The binder covers a largely hydrophobic surface made of exposed strand edges and a neighboring helix, with arginines at either end. The target is the iron/zinc purple acid phosphatase-like C-terminal domain-containing protein from Rotaria, possibly just one domain of it.

Target sequence: MYTSAFDSTRETRMRLMVQVYLEPLFYQYHVDLNLFAYRHSYERSCPMFQGKCIDDGITLVLIGMAGQSLDSDIYYPVVWSKYHDQQFGYTTIFANRTCLHFSYHHSRDDKIVDQFILQK

Starting 89-residue minibinder: MVEPLFKLEPEPNDLAPLVLFIKDEKNFEKLKRVLKKLLKKLLGIDDDDDIVVAEKAFYDDDGDIFGLKIEVYKKKNGNYEVIDVDDVQ

Here is the predicted structure of the unmutated complex.
């Protein structure tokens, strides 16, 4: 959905399709967390809608780093991007009635390198 | 201590895995129906059998739904194929 890395024209078309058609729908139905996997890297956003951090926004996490390859693109500084990483990894999620705990691990050593909590 | 409800190992794909977390169970079912209708329109698919929405619900400790994993495929010649940006009408 969103990336702070340089991407191709094809990746831009996919991103715009998702932003125009899917993001408004997810926001309308109060989606709290959207996980997606197009790019081969990890990236987490602020709670966001239409490129802006807002309190009731959607936390977006790119989780394309578990496959057979990794992207090596250069990242640009943007205000909505809170963490990014280009290593093989996996995620674990814990949830109860009031909160969700999300952790990103490197596959090589299982170390947690990013984590956050969503209150609901 | 709560055990992990699932471990995500996504493959690169334009729309799958499309994983959405929604706390409100009413919104969960509504979003699923609206999302399928929208994807059929975007992909030019008329037959419900030609688009497959595989879903897995995740439940909290009280048995309420807290998240939905949606995987969307198109059916071509009896095979399931991932959806690509070039498939969008």

All structures and effects here are computed predictions, and real binding may differ. Swapped residues always belong to the binder, and the partners they touch to the target. Each step builds on the working design, which changes only when a step improves on it.

Step 1 puts histidine in place of Leu38, which rests on target Tyr21, and leucine in place of Asp86, which forms salt bridges with Arg10 and Arg13. The predicted effect is probably negative. His38 moves to Leu25 and Leu86 only grazes Met14, so lost charge pairing is a plausible cost.

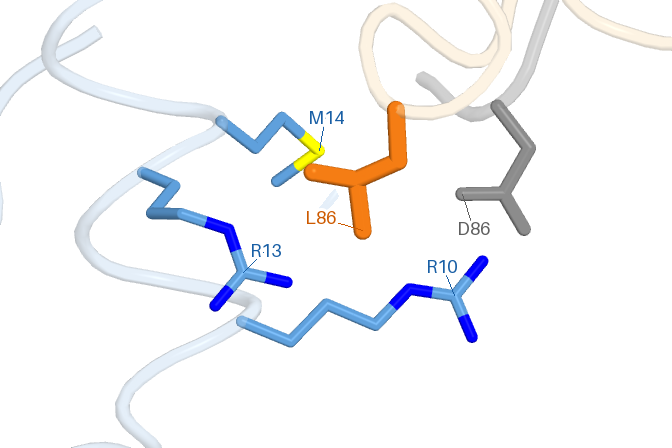
Leucine in place of Asp86 near target Arg10, Arg13 and Met14, with the old side chain gray, the new one orange and target residues blue. Only one of the repeated predictions is pictured each time, with dashes for its possible hydrogen bonds; the description keeps to bonds found in a majority of the models.

Step 2 tries glutamate in place of Leu5, phenylalanine in place of Leu8 and methionine in place of Leu18. Leu5 touches Ala95 and Leu8 touches Leu35 and Ile63, each also making a backbone hydrogen bond, while Leu18 hardly reaches Phe26 and Leu35. The predicted effect is positive, and all three are kept. Glu5 and Phe8 have no stable partners, but Met18 settles against Phe26, perhaps helped by its longer, flexible side chain.

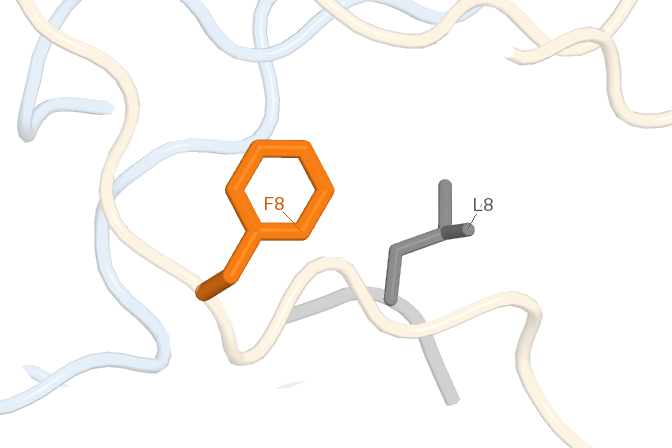
Phenylalanine in place of Leu8, with the old binder overlaid on the new pose and no target residue close enough to draw.

Step 3 brings glycine in place of Ala16, which touches Tyr38, and isoleucine in place of Leu42, on the helix facing Tyr21. This pair has a positive predicted effect and joins the working design. Gly16 only brushes Ala37, Ile42 spans Met17 and Tyr21, and binder Met18 gains Leu22. Fuller hydrophobic coverage of the target helix may explain it.

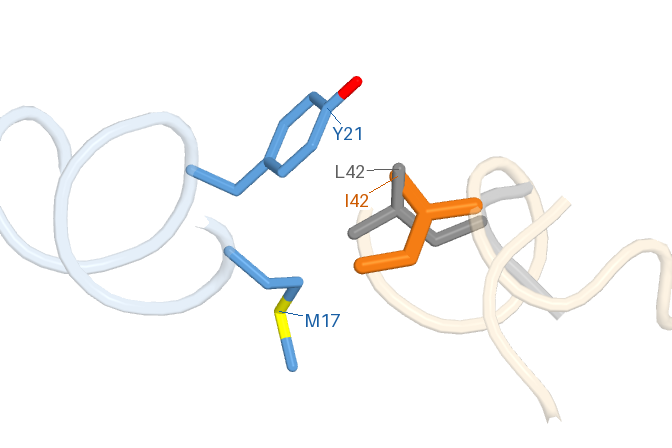
Isoleucine in place of Leu42, beside target Met17 and Tyr21.

Step 4 uses isoleucine in place of Asn27, which skims Tyr29 and His30, and tryptophan in place of Val85, which lies on Arg13 and Met14. The predicted effect is negative. Yet Ile27 meets Tyr29, and Trp85 covers Met14, Met17, Val18 and Leu22. These richer contacts do not explain the result.

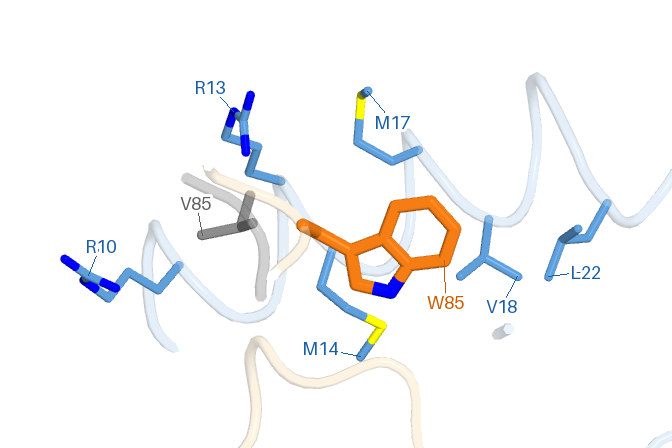
Tryptophan in place of Val85, among target Arg13, Met14, Met17, Val18 and Leu22.

Step 5 puts valine in place of Glu9, which contacts Gly67 and Gln68, and tyrosine in place of Phe21, a strand residue nestled among Leu33, Leu35, Ile93 and Leu100. Together they have a negative predicted effect. Val9 shifts to His40 and Gly64. Tyr21 hydrogen-bonds to the backbone of Asn96 and Arg97 but leaves Leu35 and Ile93, suggesting that the hydroxyl draws the ring off its hydrophobic seat.

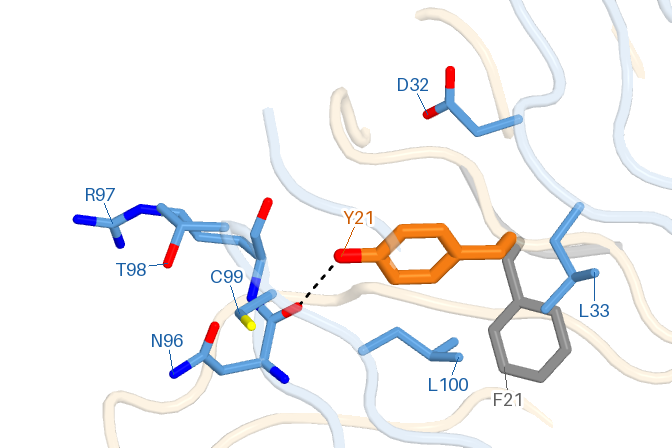
Tyrosine in place of Phe21, with target Asp32, Leu33, Asn96, Arg97 and Leu100.

Step 6 combines tyrosine in place of that same Phe21 with glutamate in place of Asp60, which touches Ala95 and Asn96 and pairs with Lys120. The predicted effect is strongly negative. Tyr21 again loses Leu35 and Ile93, and Glu60 retains only Asn96. Poorer packing and the missing salt bridge may add up.

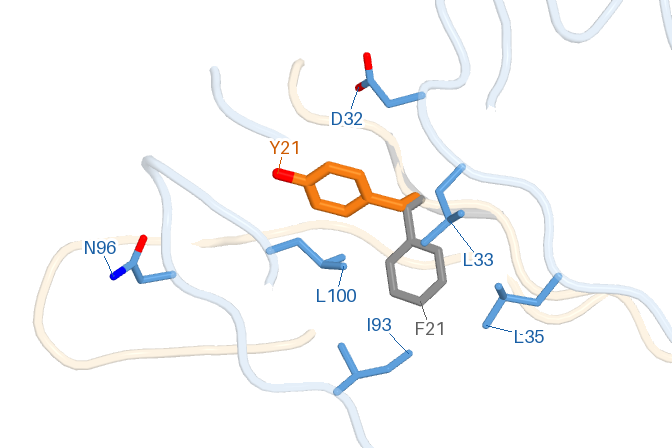
Tyrosine in place of Phe21, with target Leu33, Leu35, Ile93 and Leu100.

Step 7 has phenylalanine in place of Pro17, loosely beside Leu35 through Ala37, and glutamate in place of Ile22, which sits on Val31. The prediction shows a strongly negative effect. Phe17 finds Phe26, but Glu22 leaves Val31 and the binder shifts. A charge may be a poor substitute at this nonpolar contact.

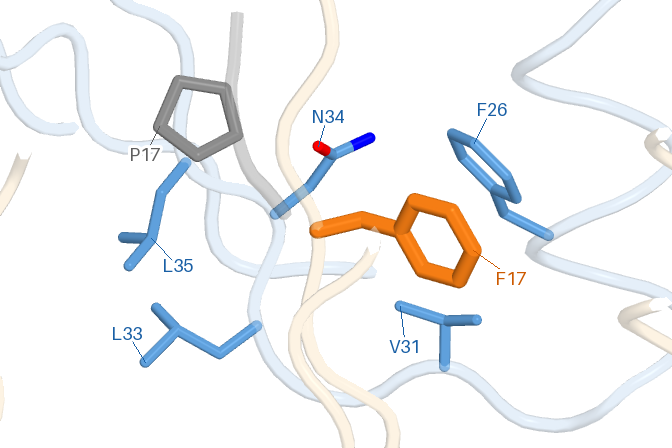
Phenylalanine in place of Pro17 near target Phe26, Val31 and Leu35, with the old binder overlaid on the new pose.

Step 8 tests methionine in place of Val34, against Leu25 and Tyr29, and arginine in place of Val85, against Arg13 and Met14. Their predicted effect is strongly negative. Met34 keeps both partners, whereas Arg85 lands near target Arg10, making charge repulsion a likely contributor.

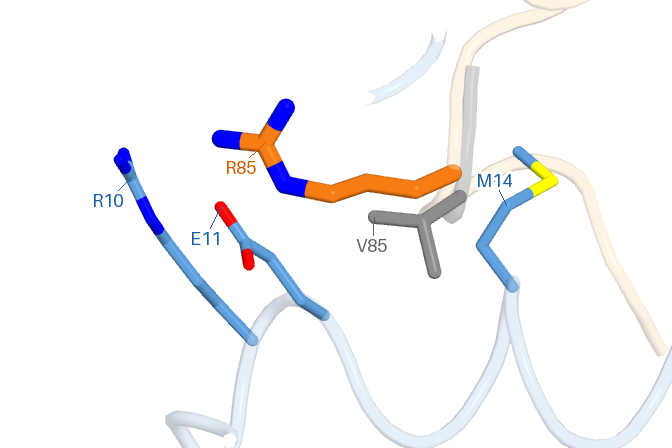
Arginine in place of Val85 near target Arg10, Glu11 and Met14, with the old binder overlaid on the new pose.

Step 9 puts isoleucine in place of Leu20, which contacts Phe26, Val31 and Asn34, and tyrosine in place of Leu38, on Tyr21. A strongly negative effect is predicted. Tyr38 adds Leu25, Ile20 drops Asn34, and the binder's N-terminal contacts rearrange. Branching nearer the backbone may fit position 20 poorly, though the bulkier ring could also matter.

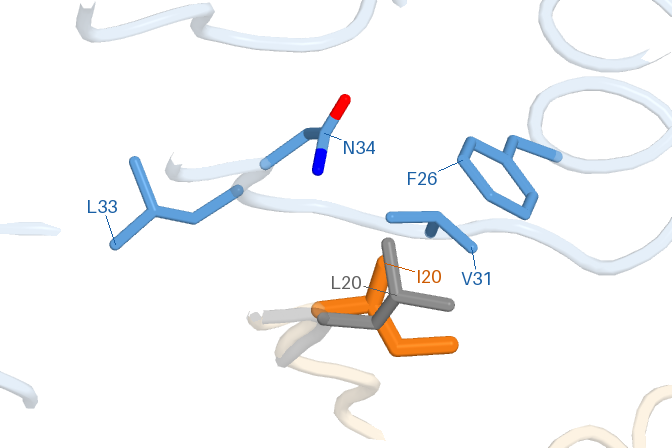
Isoleucine in place of Leu20, beside target Phe26, Val31, Leu33 and Asn34.

Step 10 takes glutamine in place of Glu9, at Gly67 and Gln68, and phenylalanine in place of Asp86, the partner of Arg10 and Arg13. The predicted effect is strongly negative. The binder repositions, Gln9 scarcely reaches Thr91, and Phe86 holds no lasting contact. As in step 1, removing the acid beside two arginines looks costly.

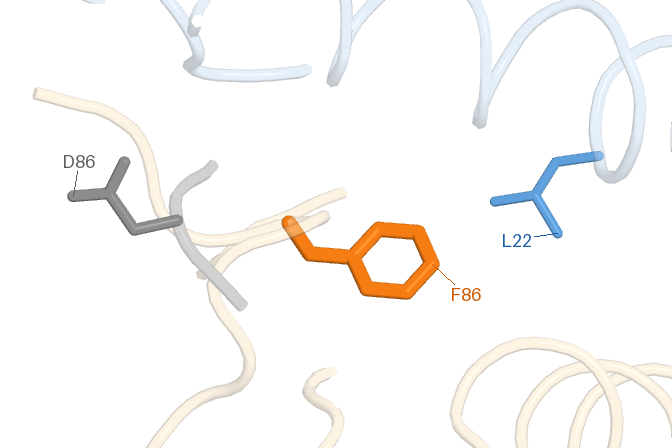
Phenylalanine in place of Asp86, with target Leu22 and the old binder overlaid on the new pose.

Step 11 introduces lysine in place of Pro12, which touches Glu11, valine in place of Asp14, which grazes Met14, and glycine in place of Phe66, which covers Ile93, Ala95 and Leu100. The predicted effect comes out negative. Lys12 forms salt bridges with Glu11 and Asp71, Val14 stays peripheral, and Gly66 loses the ring's contacts. That lost packing may outweigh the new charge pairs.

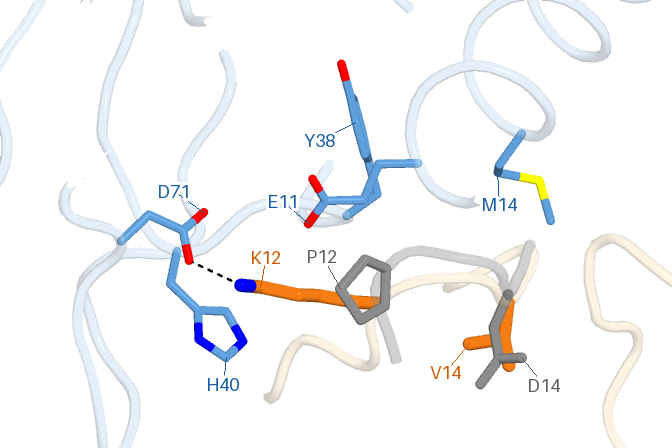
Lysine in place of Pro12 and valine in place of Asp14, near target Glu11, Met14, His40 and Asp71.

Step 12 tries phenylalanine in place of Leu15, on Met14, and alanine in place of Asp62, which hydrogen-bonds to the Arg97 backbone. Here the predicted effect is negative. Phe15 adds Met17 and Leu22, while Ala62 touches Arg97 without that bond, a loss the extra packing may not repay.

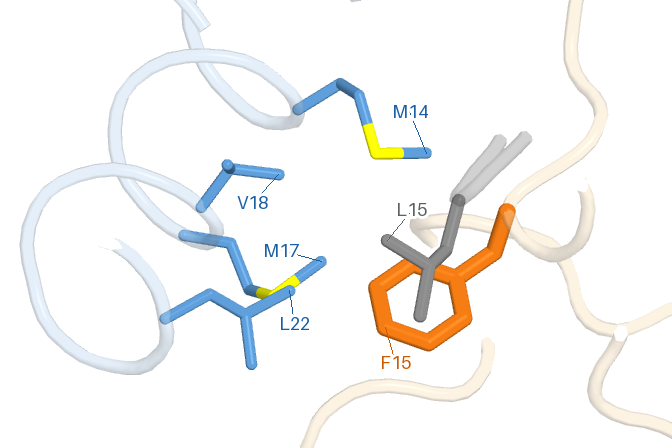
Phenylalanine in place of Leu15, with target Met14, Met17, Val18 and Leu22.

Step 13 pairs tyrosine in place of Leu15, on Met14, with glutamate in place of Asp60, at Ala95, Asn96 and Lys120. The effect is predicted to be strongly negative. The binder moves, Tyr15 gains no partner, and Glu60 trades Ala95 and the salt bridge for a hydrogen bond to the Arg97 backbone. With step 6, this hints that the shorter acid fits better.

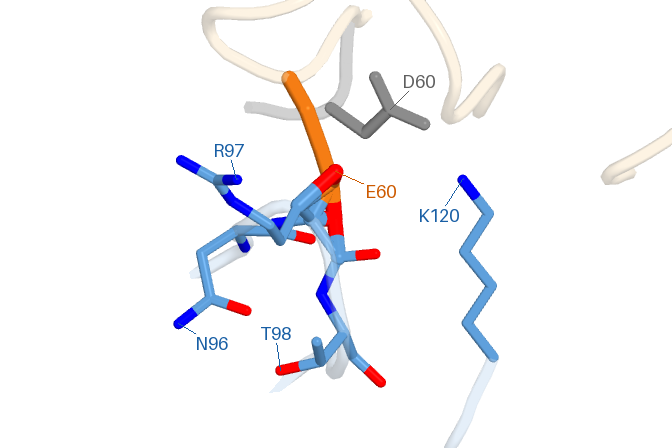
Glutamate in place of Asp60 near target Asn96, Arg97 and Lys120, with the old binder overlaid on the new pose.

Step 14 puts tyrosine in place of Met18, on Leu22 and Phe26, and isoleucine in place of Leu20, on Phe26, Val31 and Asn34. The predicted effect is negative. In an altered pose, Tyr18 exchanges Phe26 for Phe36 and Ile20 again misses Asn34. This strand seems sensitive to side-chain shape.

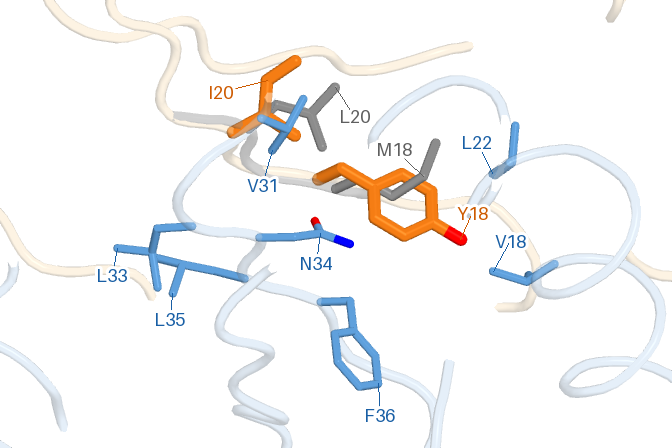
Tyrosine in place of Met18 and isoleucine in place of Leu20, near target Leu22, Val31, Asn34 and Phe36.

Step 15 uses leucine in place of Pro12, next to Glu11, and aspartate in place of Phe66, over Ile93, Ala95 and Leu100. These swaps have a strongly negative predicted effect. Neither new residue keeps a partner, and the binder is displaced. A carboxylate presumably cannot stand in for a ring on that greasy patch.

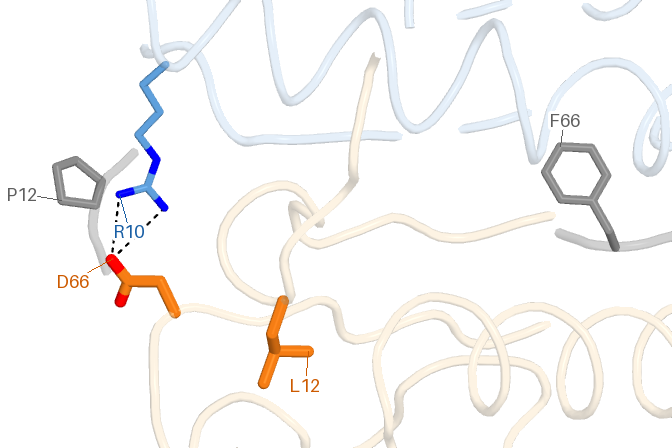
Aspartate in place of Phe66 and leucine in place of Pro12, with target Arg10 and the old binder overlaid on the new pose.

Step 16 brings isoleucine in place of Pro10, lightly touching Ala37 and Tyr38, and valine in place of Ile42, on Met17 and Tyr21. A negative effect is predicted. Ile10 remains marginal and Val42 no longer reaches Met17. Shorter reach or a less rigid loop could be responsible.

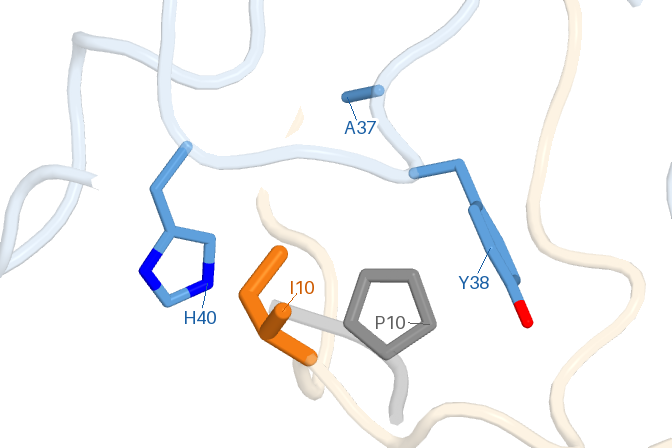
Isoleucine in place of Pro10, beside target Ala37, Tyr38 and His40.

Step 17 tests glutamine in place of Glu3, on Thr92, and glutamine in place of Val19, which lies against Leu35 and pairs with its backbone. The predicted effect is negative. Gln3 touches Ile93, and Gln19 keeps Leu35 while adding a hydrogen bond to Asn34. Those contacts offer no clear reason, although binder Pro4 and Phe6 lose some packing.

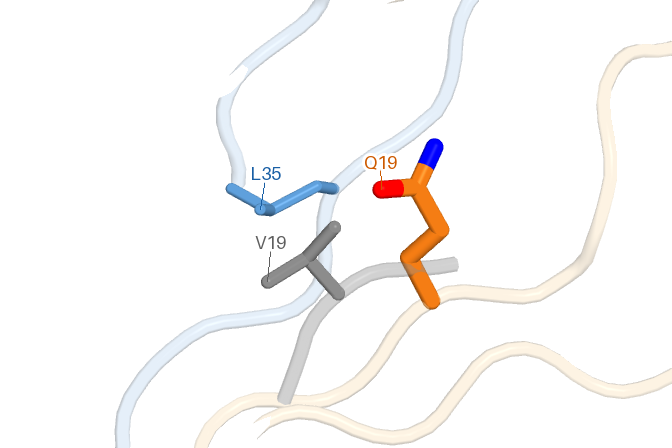
Glutamine in place of Val19, against target Leu35.

Step 18 puts leucine in place of Pro4, which leans on Leu35 and Ile93, and arginine in place of Asp14, at the fringe of Met14. The predicted effect is positive, and both swaps stay. Arg14 remains peripheral, Leu4 pairs with the Ile93 backbone, and binder Met1 gains Asn96, Cys99 and His101. Leucine has the backbone NH that proline lacks, which may help the strands pair.

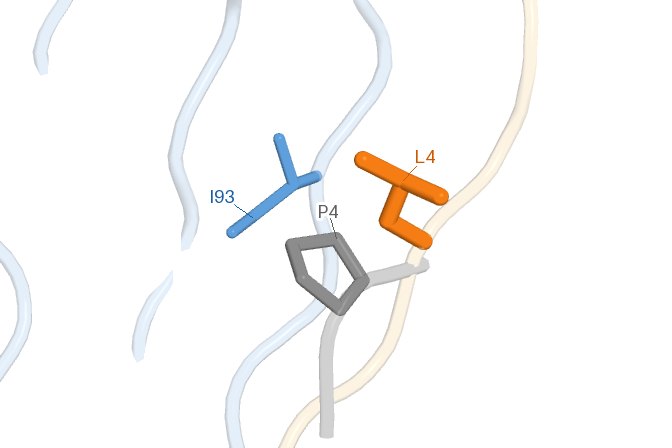
Leucine in place of Pro4 beside target Ile93, with the old binder overlaid on the new pose.

The best design carries the swaps from steps 2, 3 and 18, and their combined predicted effect relative to the start is strongly positive.

Final sequence: MVELEFKFEPEPNRLGPMVLFIKDEKNFEKLKRVLKKLLKKILGIDDDDDIVVAEKAFYDDDGDIFGLKIEVYKKKNGNYEVIDVDDVQ

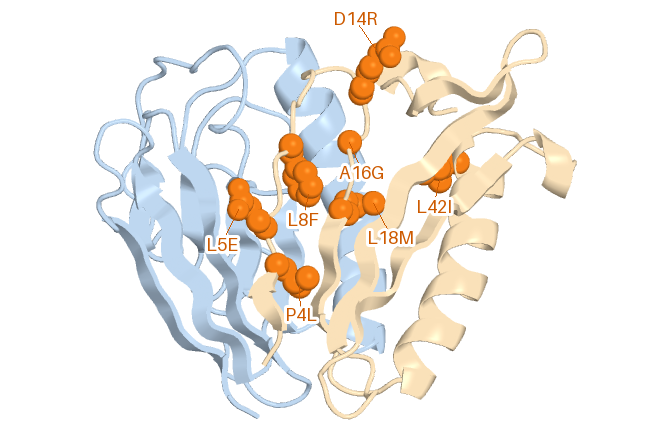
The whole final complex, with the target pale blue, the binder pale orange and side chains that differ from the start as orange spheres.

The predictions favor a binder that pairs backbones along two target strand edges: binder Val19 and Phe21 with the stretch from Asp32 to Leu35, and binder Val2 and Leu4 with Ala95 and Ile93. Around those pairings they favor nonpolar binder side chains, namely phenylalanine at 21 and 66, methionine at 18, leucine at 20 and isoleucine at 22. Binder Leu31, Val34, Leu35, Leu38 and Ile42 cover the target helix. At the rim, binder aspartates 60 and 64 meet target Arg97, while 84 and 86 face the Arg10 and Arg13 patch.

No swap is tested alone, so individual preferences remain inferences. Still, the predictions argue against proline at binder position 4, a hydroxyl on the ring at 21, isoleucine at 20, acids at 22 or 66, a longer acid at 60, a bulky or positive residue at 85, and removing the charge at 86.